Student: The target is the PTS sugar transporter subunit IIA from a Bacillota bacterium: MIKVANYISLDRVFLFEEEKDKDTIIRKLCESIALSENITHPQKFTEDILKREKIMSTGIGLGIAIPHTKSEHVKDITIALGVSPSGIEWESLDGKPVHFIVMIAANVSQHNDYLKILAKVALVLKSEKKRNLLIHAGSPKAIYEVFSTL

The starting binder is a nanobody: QVQLVESGGGLVQPGGSLRLSCAASGFTLGSYNMGWFRQDPGKEREFVAALTSKYGKTAYADSVKGRFTISRDNAKNTLYLQMNNPKPEDTAVYYCARNDTFIPQIDPSFYDYWGQGTQVTVSS

Here is the predicted structure of the unmutated complex.
Amino acid sequence: MIKVANYISLDRVFLFEEEKDKDTIIRKLCESIALSENITHPQKFTEDILKREKIMSTGIGLGIAIPHTKSEHVKDITIALGVSPSGIEWESLDGKPVHFIVMIAANVSQHNDYLKILAKVALVLKSEKKRNLLIHAGSPKAIYEVFSTL
Amino acid sequence: QVQLVESGGGLVQPGGSLRLSCAASGFTLGSYNMGWFRQDPGKEREFVAALTSKYGKTAYADSVKGRFTISRDNAKNTLYLQMNNPKPEDTAVYYCARNDTFIPQIDPSFYDYWGQGTQVTVSS
């Protein structure tokens, strides 16, 4: 059974109250993942994330964005989470701001596990109740604790 | 059974146009994110275009943006790639593919079903 929380640690959870810049937020999440030691080439990893996002926004609706890559520069699945109560312009497919950013880094060999994690993230964030808990949590620690019960 | 069949490839002159078709069977095409890819011999498949199911949004590789258009006809269960102003570097085998994730994808590994491909050759 895949639990998304197994791939997140507190130092990769962020509350973005004042930052509104998409590129800055992506880079901060990338930096947090790179500190996990799962990233063998931090700059290449960040470039892979940005390249994917530039082609088509990962803002998929319901205030959710999932910047991601499968890369040879990632040793094992690593996730970073950001919450923005006020919302961030992300060029989302539905034209609305993003409030929940789940960055997923995976190794090229982890395709099936990556797909299961994507499905679980979608299931969790489809719940309006759970989205409201995350948006009102108030701190990275509180956000992490809410997400860990999921 | 899920099947994708490309057609419409062939020889086209630079600055001309060509329309590729991808007939889908065994599933409702409009319910899935779909993509077009291309491949030169000995190289990996390269992203060309994507079309999302829910919001009908499109994305293109930089090399084709402004020249190619992805579209679909749900009544015919068919995906299209309109190739305007093709260049010699667009010469490749073109594949349509189905993305079984809810996220638009540019990496071929996220596509679970592929057509056989149709050759496009852009002459001088």

Where do they meet?

Tutor: At target helix residues R52, I55, H111, Y114, L115, L118 and A122, strand residues H68 and K70, and loop residues M56, I60, I66, L93 and D94. The binder's CDR3 makes most of the contacts, with CDR2 alongside. Numbering runs sequentially along each chain, without an antibody scheme. All structures and outcomes here are computed, with no experimental test behind them.

Student: What does P104→F/D107→Y do in the binder's CDR3?

Tutor: The design ranks worse. F104 keeps proline's backbone hydrogen bond to target R52, but trades contact with L93 for packing against R52 and I55. Y107 hydrogen-bonds to target T69, where aspartate only grazed K70. Either replacement could be responsible, so the starting design remains the reference, our best so far.

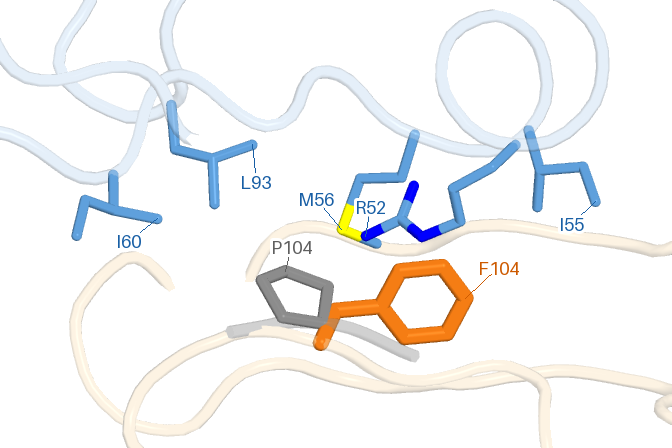
P104→F near target R52, I55, M56 and L93, with the old side chain gray, the new one orange and target residues blue. Dashes in these pictures mark polar contacts in a single prediction; the text goes by what most predictions agree on, which may be fewer bonds.

Student: And T52→G/F110→L, in CDR2 and CDR3?

Tutor: The modelled interface deteriorates. Glycine gives up threonine's contact with target M56. F110 lay against target K70, H111 and Y114, whereas leucine touches Y114 and L115. Binder D107 gains a salt bridge to K70, but the pair is dropped.

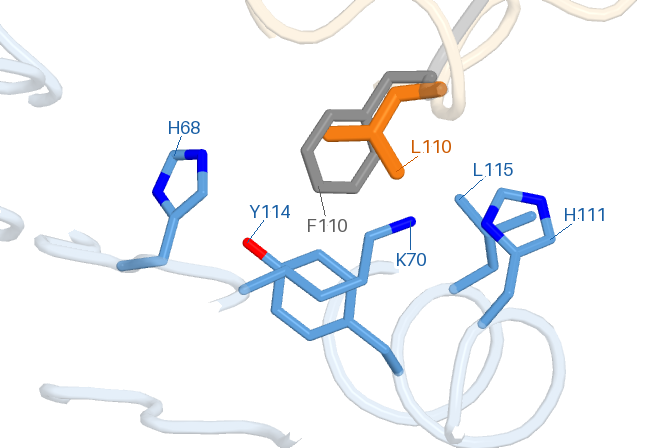
F110→L beside target K70, H111, Y114 and L115.

Student: What about F110→Q alone?

Tutor: It is predicted to be harmful. Glutamine retains only the contact with target Y114, suggesting that a flexible, polar side chain covers this patch less well than an aromatic ring.

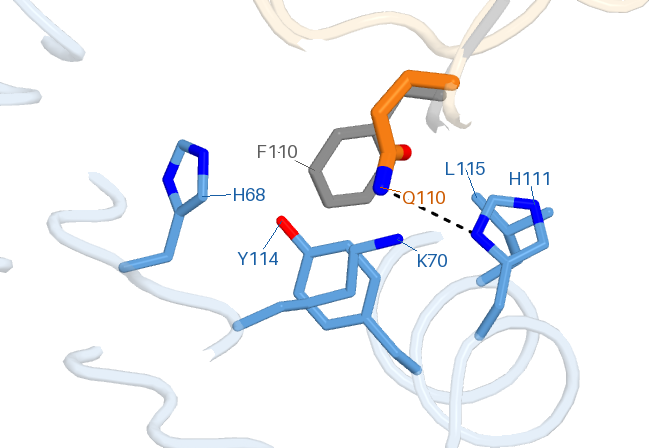
F110→Q with target K70, H111 and Y114.

Student: How does F102→V fare in CDR3?

Tutor: It ranks about the same. Valine still reaches target I60 and L118, though it loses I66 and A122. The full ring seems dispensable, but without a gain the reference stands.

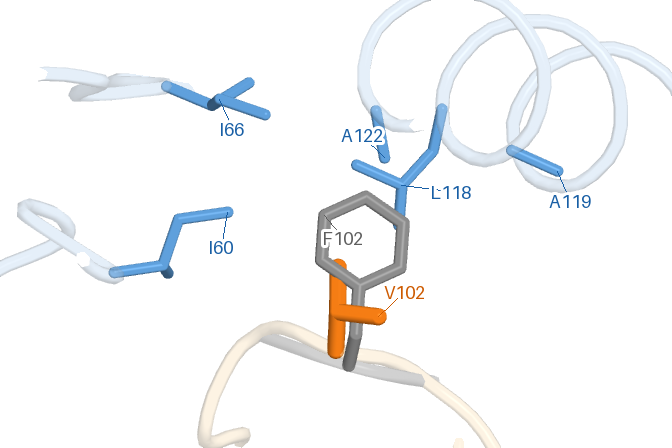
F102→V among target I60, I66, L118 and A122.

Student: And Q105→D, in the same loop?

Tutor: That gives a better predicted binder. Aspartate preserves glutamine's hydrogen bond to target H68 and adds a salt bridge to R52, while binder D107 pairs with K70. Matching these positive target residues with negative charge probably explains the gain. This becomes the reference.

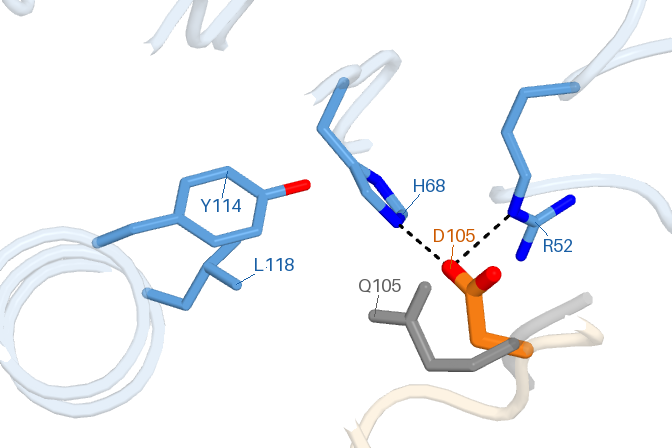
Q105→D near target R52 and H68.

Student: What happens with S109→Y, further along CDR3?

Tutor: The modelled interface improves, and the reference takes on Y109. Serine touched target H111 and hydrogen-bonded to both it and K70. Tyrosine keeps only the packing against H111, while binder F102 shifts toward target K126. A broad ring may suit the histidine, but the contacts don't fully explain the result.

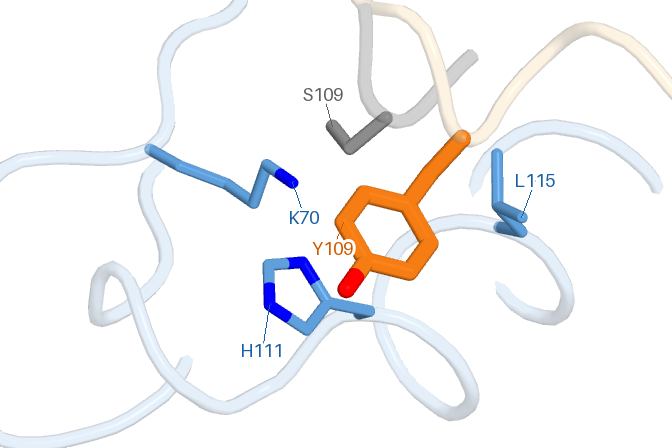
S109→Y beside target K70 and H111.

Student: What about F102→P?

Tutor: It is predicted to be harmless, though no improvement. In the reference, F102 rests on target A122 and K126, and proline keeps only A122. Again the ring seems to matter little. F102 stays.

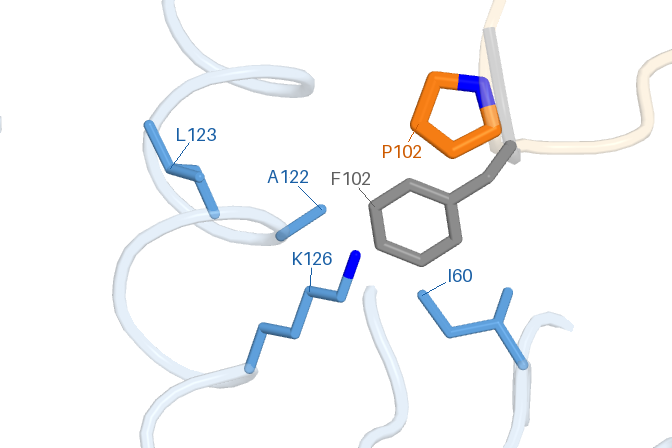
F102→P near target A122 and K126.

Student: And Y55→M in CDR2?

Tutor: This design ranks worse. Tyrosine lies against target loop residues L93 and D94, which methionine hardly reaches. The flat ring probably offers a surface that a slender chain cannot match.

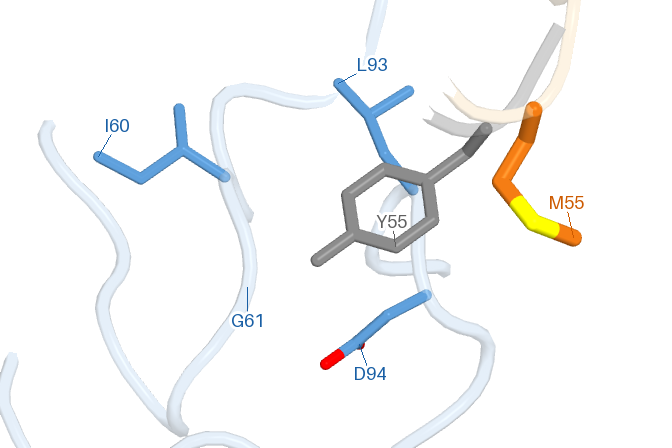
Y55→M facing target L93 and D94.

Student: What comes of K54→R in CDR2 together with Y109→S?

Tutor: A poorer predicted binder. Neither residue at 54 holds a steady target contact. Serine hydrogen-bonds to target K70 and H111, yet binder F102 loses K126. Removing the tyrosine is the likelier cause, although this pair doesn't isolate it.

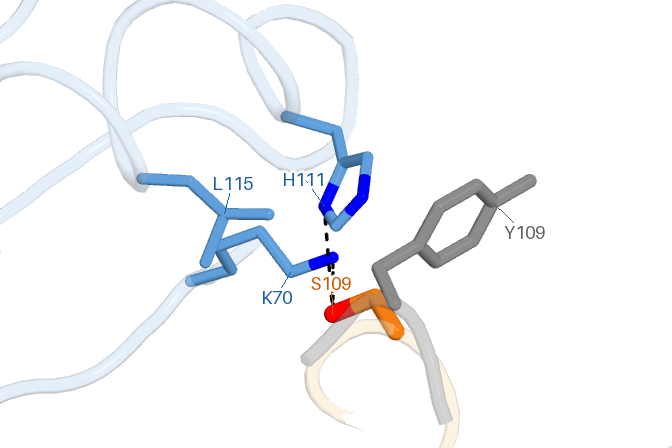
Y109→S with target K70 and H111.

Student: How about A50→I in CDR2 with F110→Y?

Tutor: Together they are predicted to be harmful. Isoleucine packs against target M56, which alanine only brushed. In the reference, F110 touches target Y114, L115 and L118, and tyrosine exchanges L118 for K70. Its hydroxyl may suit that hydrophobic patch poorly, or isoleucine may be too bulky.

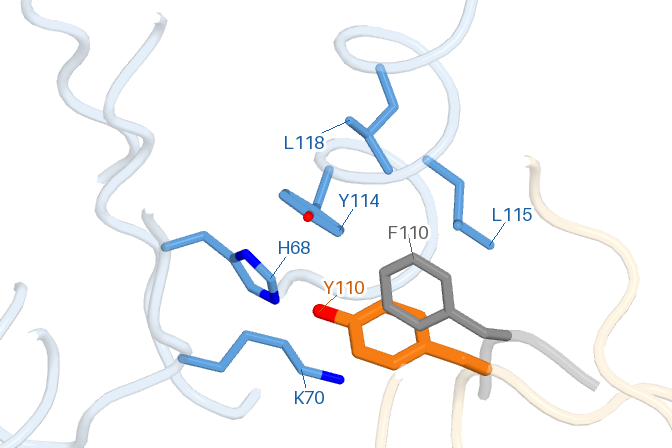
F110→Y among target K70, Y114, L115 and L118.

Student: And F102→L/Y109→R?

Tutor: The modelled interface deteriorates. Leucine loses target K126 and only skims I60 and A122. Arginine still touches target H111 and hydrogen-bonds to it and to the backbone of V108, but brings positive charge close to K70. Repulsion may contribute, though the two effects can't be separated.

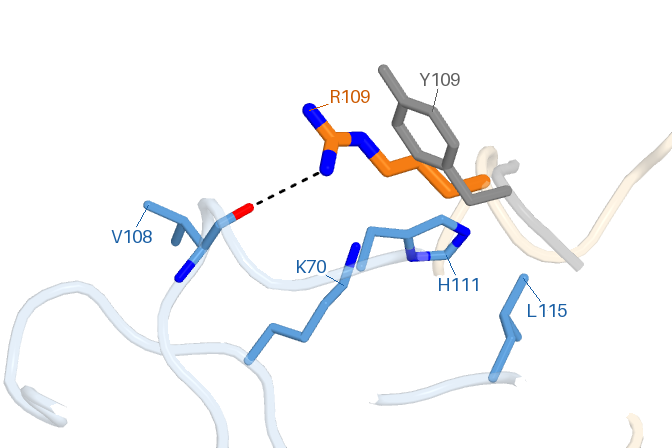
Y109→R near target K70, V108 and H111.

Student: What does F102→Y/I103→M do in CDR3?

Tutor: The ranking is essentially unchanged. Tyrosine hydrogen-bonds to target K126 in place of phenylalanine's packing. Methionine leaves isoleucine's partner, target L118, for T58, I60, I66 and H68. The new contacts bring no net benefit, so neither replacement is kept.

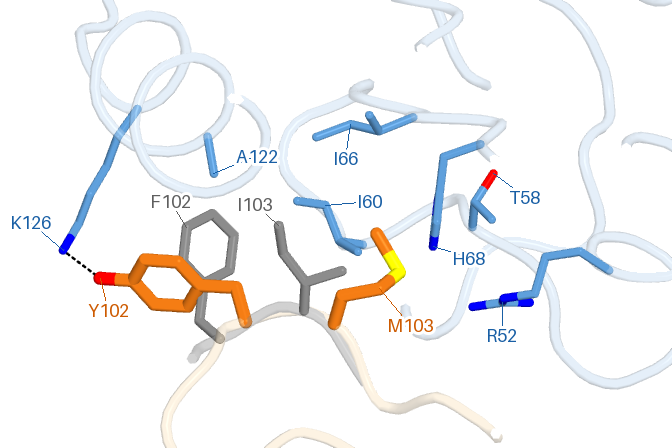
F102→Y/I103→M with target T58, I60, I66, H68 and K126.

Student: And G30→S in CDR1 with Y109→S?

Tutor: It ranks worse. Position 30 has no lasting target contact either way, and S109 regains its hydrogen bonds to target K70 and H111. Suspicion again falls on the missing tyrosine.

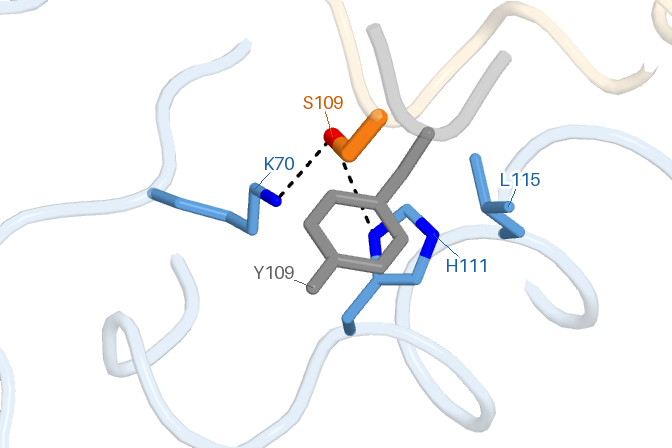
Y109→S alongside target K70 and H111.

Student: What about N33→H, also in CDR1?

Tutor: It is predicted to be harmless. Asparagine has no steady target contact, and histidine merely grazes target L93, apparently too little to matter. The reference keeps N33.

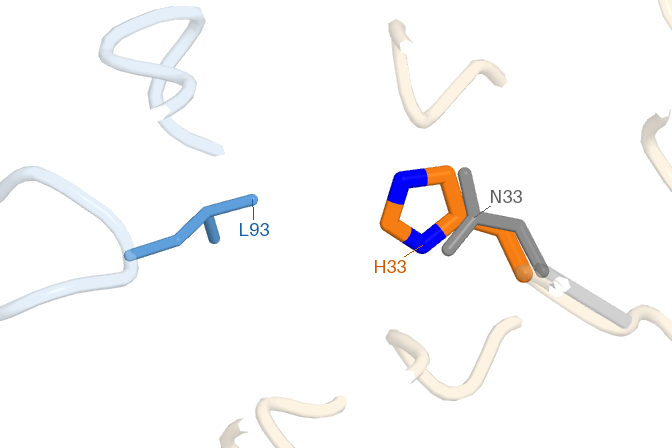
N33→H near target L93.

Student: How does F102→I/D107→Q turn out?

Tutor: It is a far poorer predicted binder. Isoleucine keeps target A122 but loses K126, and glutamine forfeits aspartate's salt bridge to target K70. Proline at 102 lost the same contact harmlessly, so the missing charge is the main suspect, though it isn't tested alone.

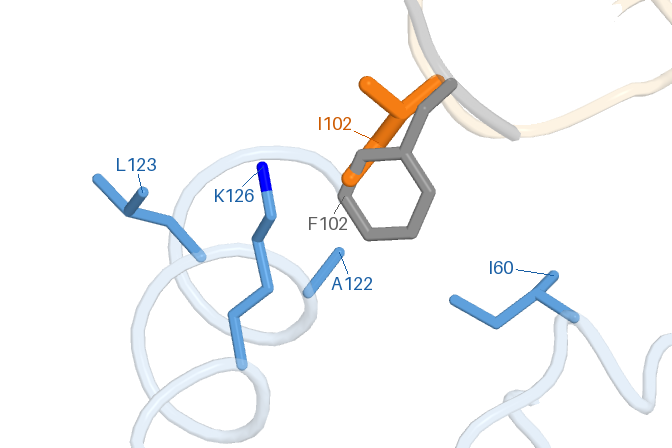
F102→I beside target A122 and K126.

Student: And A50→V with D112→A, in CDR2 and CDR3?

Tutor: This design ranks better and becomes the reference. Valine, like alanine, only brushes target M56, and position 112 has no steady target contact before or after. Binder D105 now packs against target R52 as I106 loses that contact. Perhaps the loop settles differently, but the contacts offer no clear explanation, and neither replacement can be credited alone.

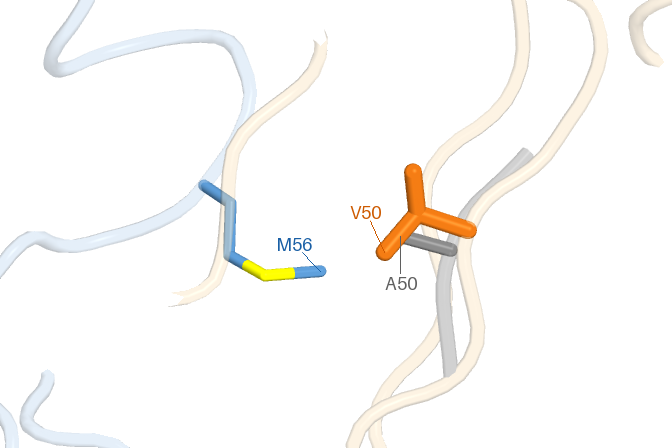
A50→V next to target M56.

Student: What does D105→Y do?

Tutor: The modelled interface deteriorates sharply. Aspartate's salt bridge to target R52 and hydrogen bond to H68 both vanish, and tyrosine scarcely touches R52. With glutamine also ranking below aspartate, this spot appears to favor a compact negative side chain.

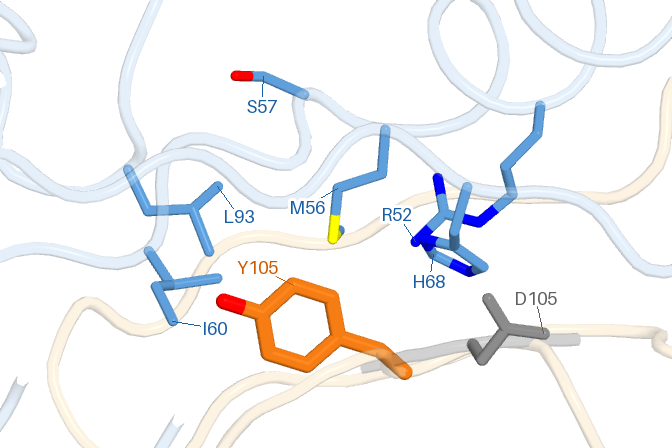
D105→Y near target R52 and H68.

Student: And Y109→S by itself?

Tutor: It is predicted to be harmful. Serine touches target H111 and restores the hydrogen bonds to it and K70, yet falls behind tyrosine. This isolates the replacement shared by two earlier pairs, and suggests that the ring is worth more here than those bonds.

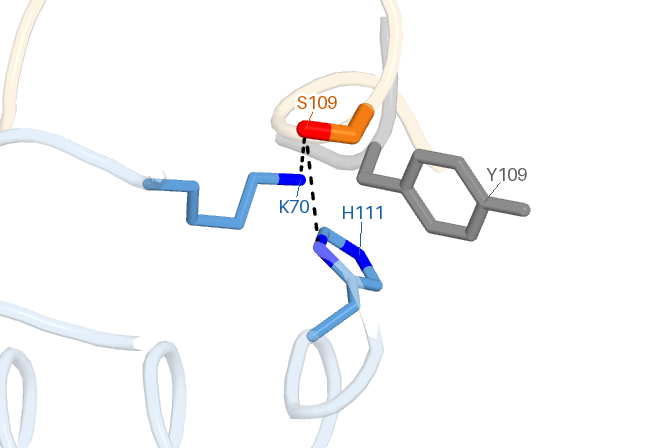
Y109→S facing target K70 and H111.

Student: Which design comes out best overall?

Tutor: The one carrying A50→V/Q105→D/S109→Y/D112→A, which ranks far better than the start and has a confidently predicted interface: QVQLVESGGGLVQPGGSLRLSCAASGFTLGSYNMGWFRQDPGKEREFVAVLTSKYGKTAYADSVKGRFTISRDNAKNTLYLQMNNPKPEDTAVYYCARNDTFIPDIDPYFYAYWGQGTQVTVSS

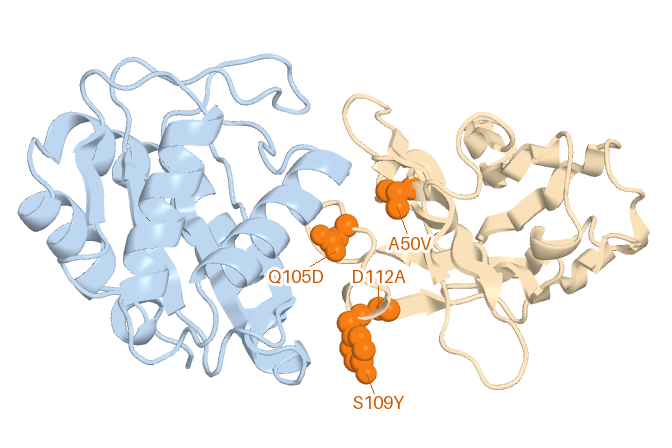
The whole final complex, with the target pale blue, the binder pale orange and side chains that differ from the start as orange spheres.

Student: So what does this target want from a binder?

Tutor: The predictions favor negative charge facing its basic residues: binder D105 for target R52 and H68 and, less certainly, D107 for K70. They also favor aromatic rings at three binder positions: Y55 on target L93 and D94, Y109 on H111, and F110 on Y114, L115 and L118. Binder P104, I103 and I106 add nonpolar packing, though none is varied alone. Position 102 is more permissive, accepting valine or proline, and V50 and A112 are supported only as a pair.

The predictions argue against tyrosine at 105, methionine at 55, serine at 109 and glutamine at 110. On weaker evidence, they also discourage removing the charge at 107 or placing positive charge beside target K70.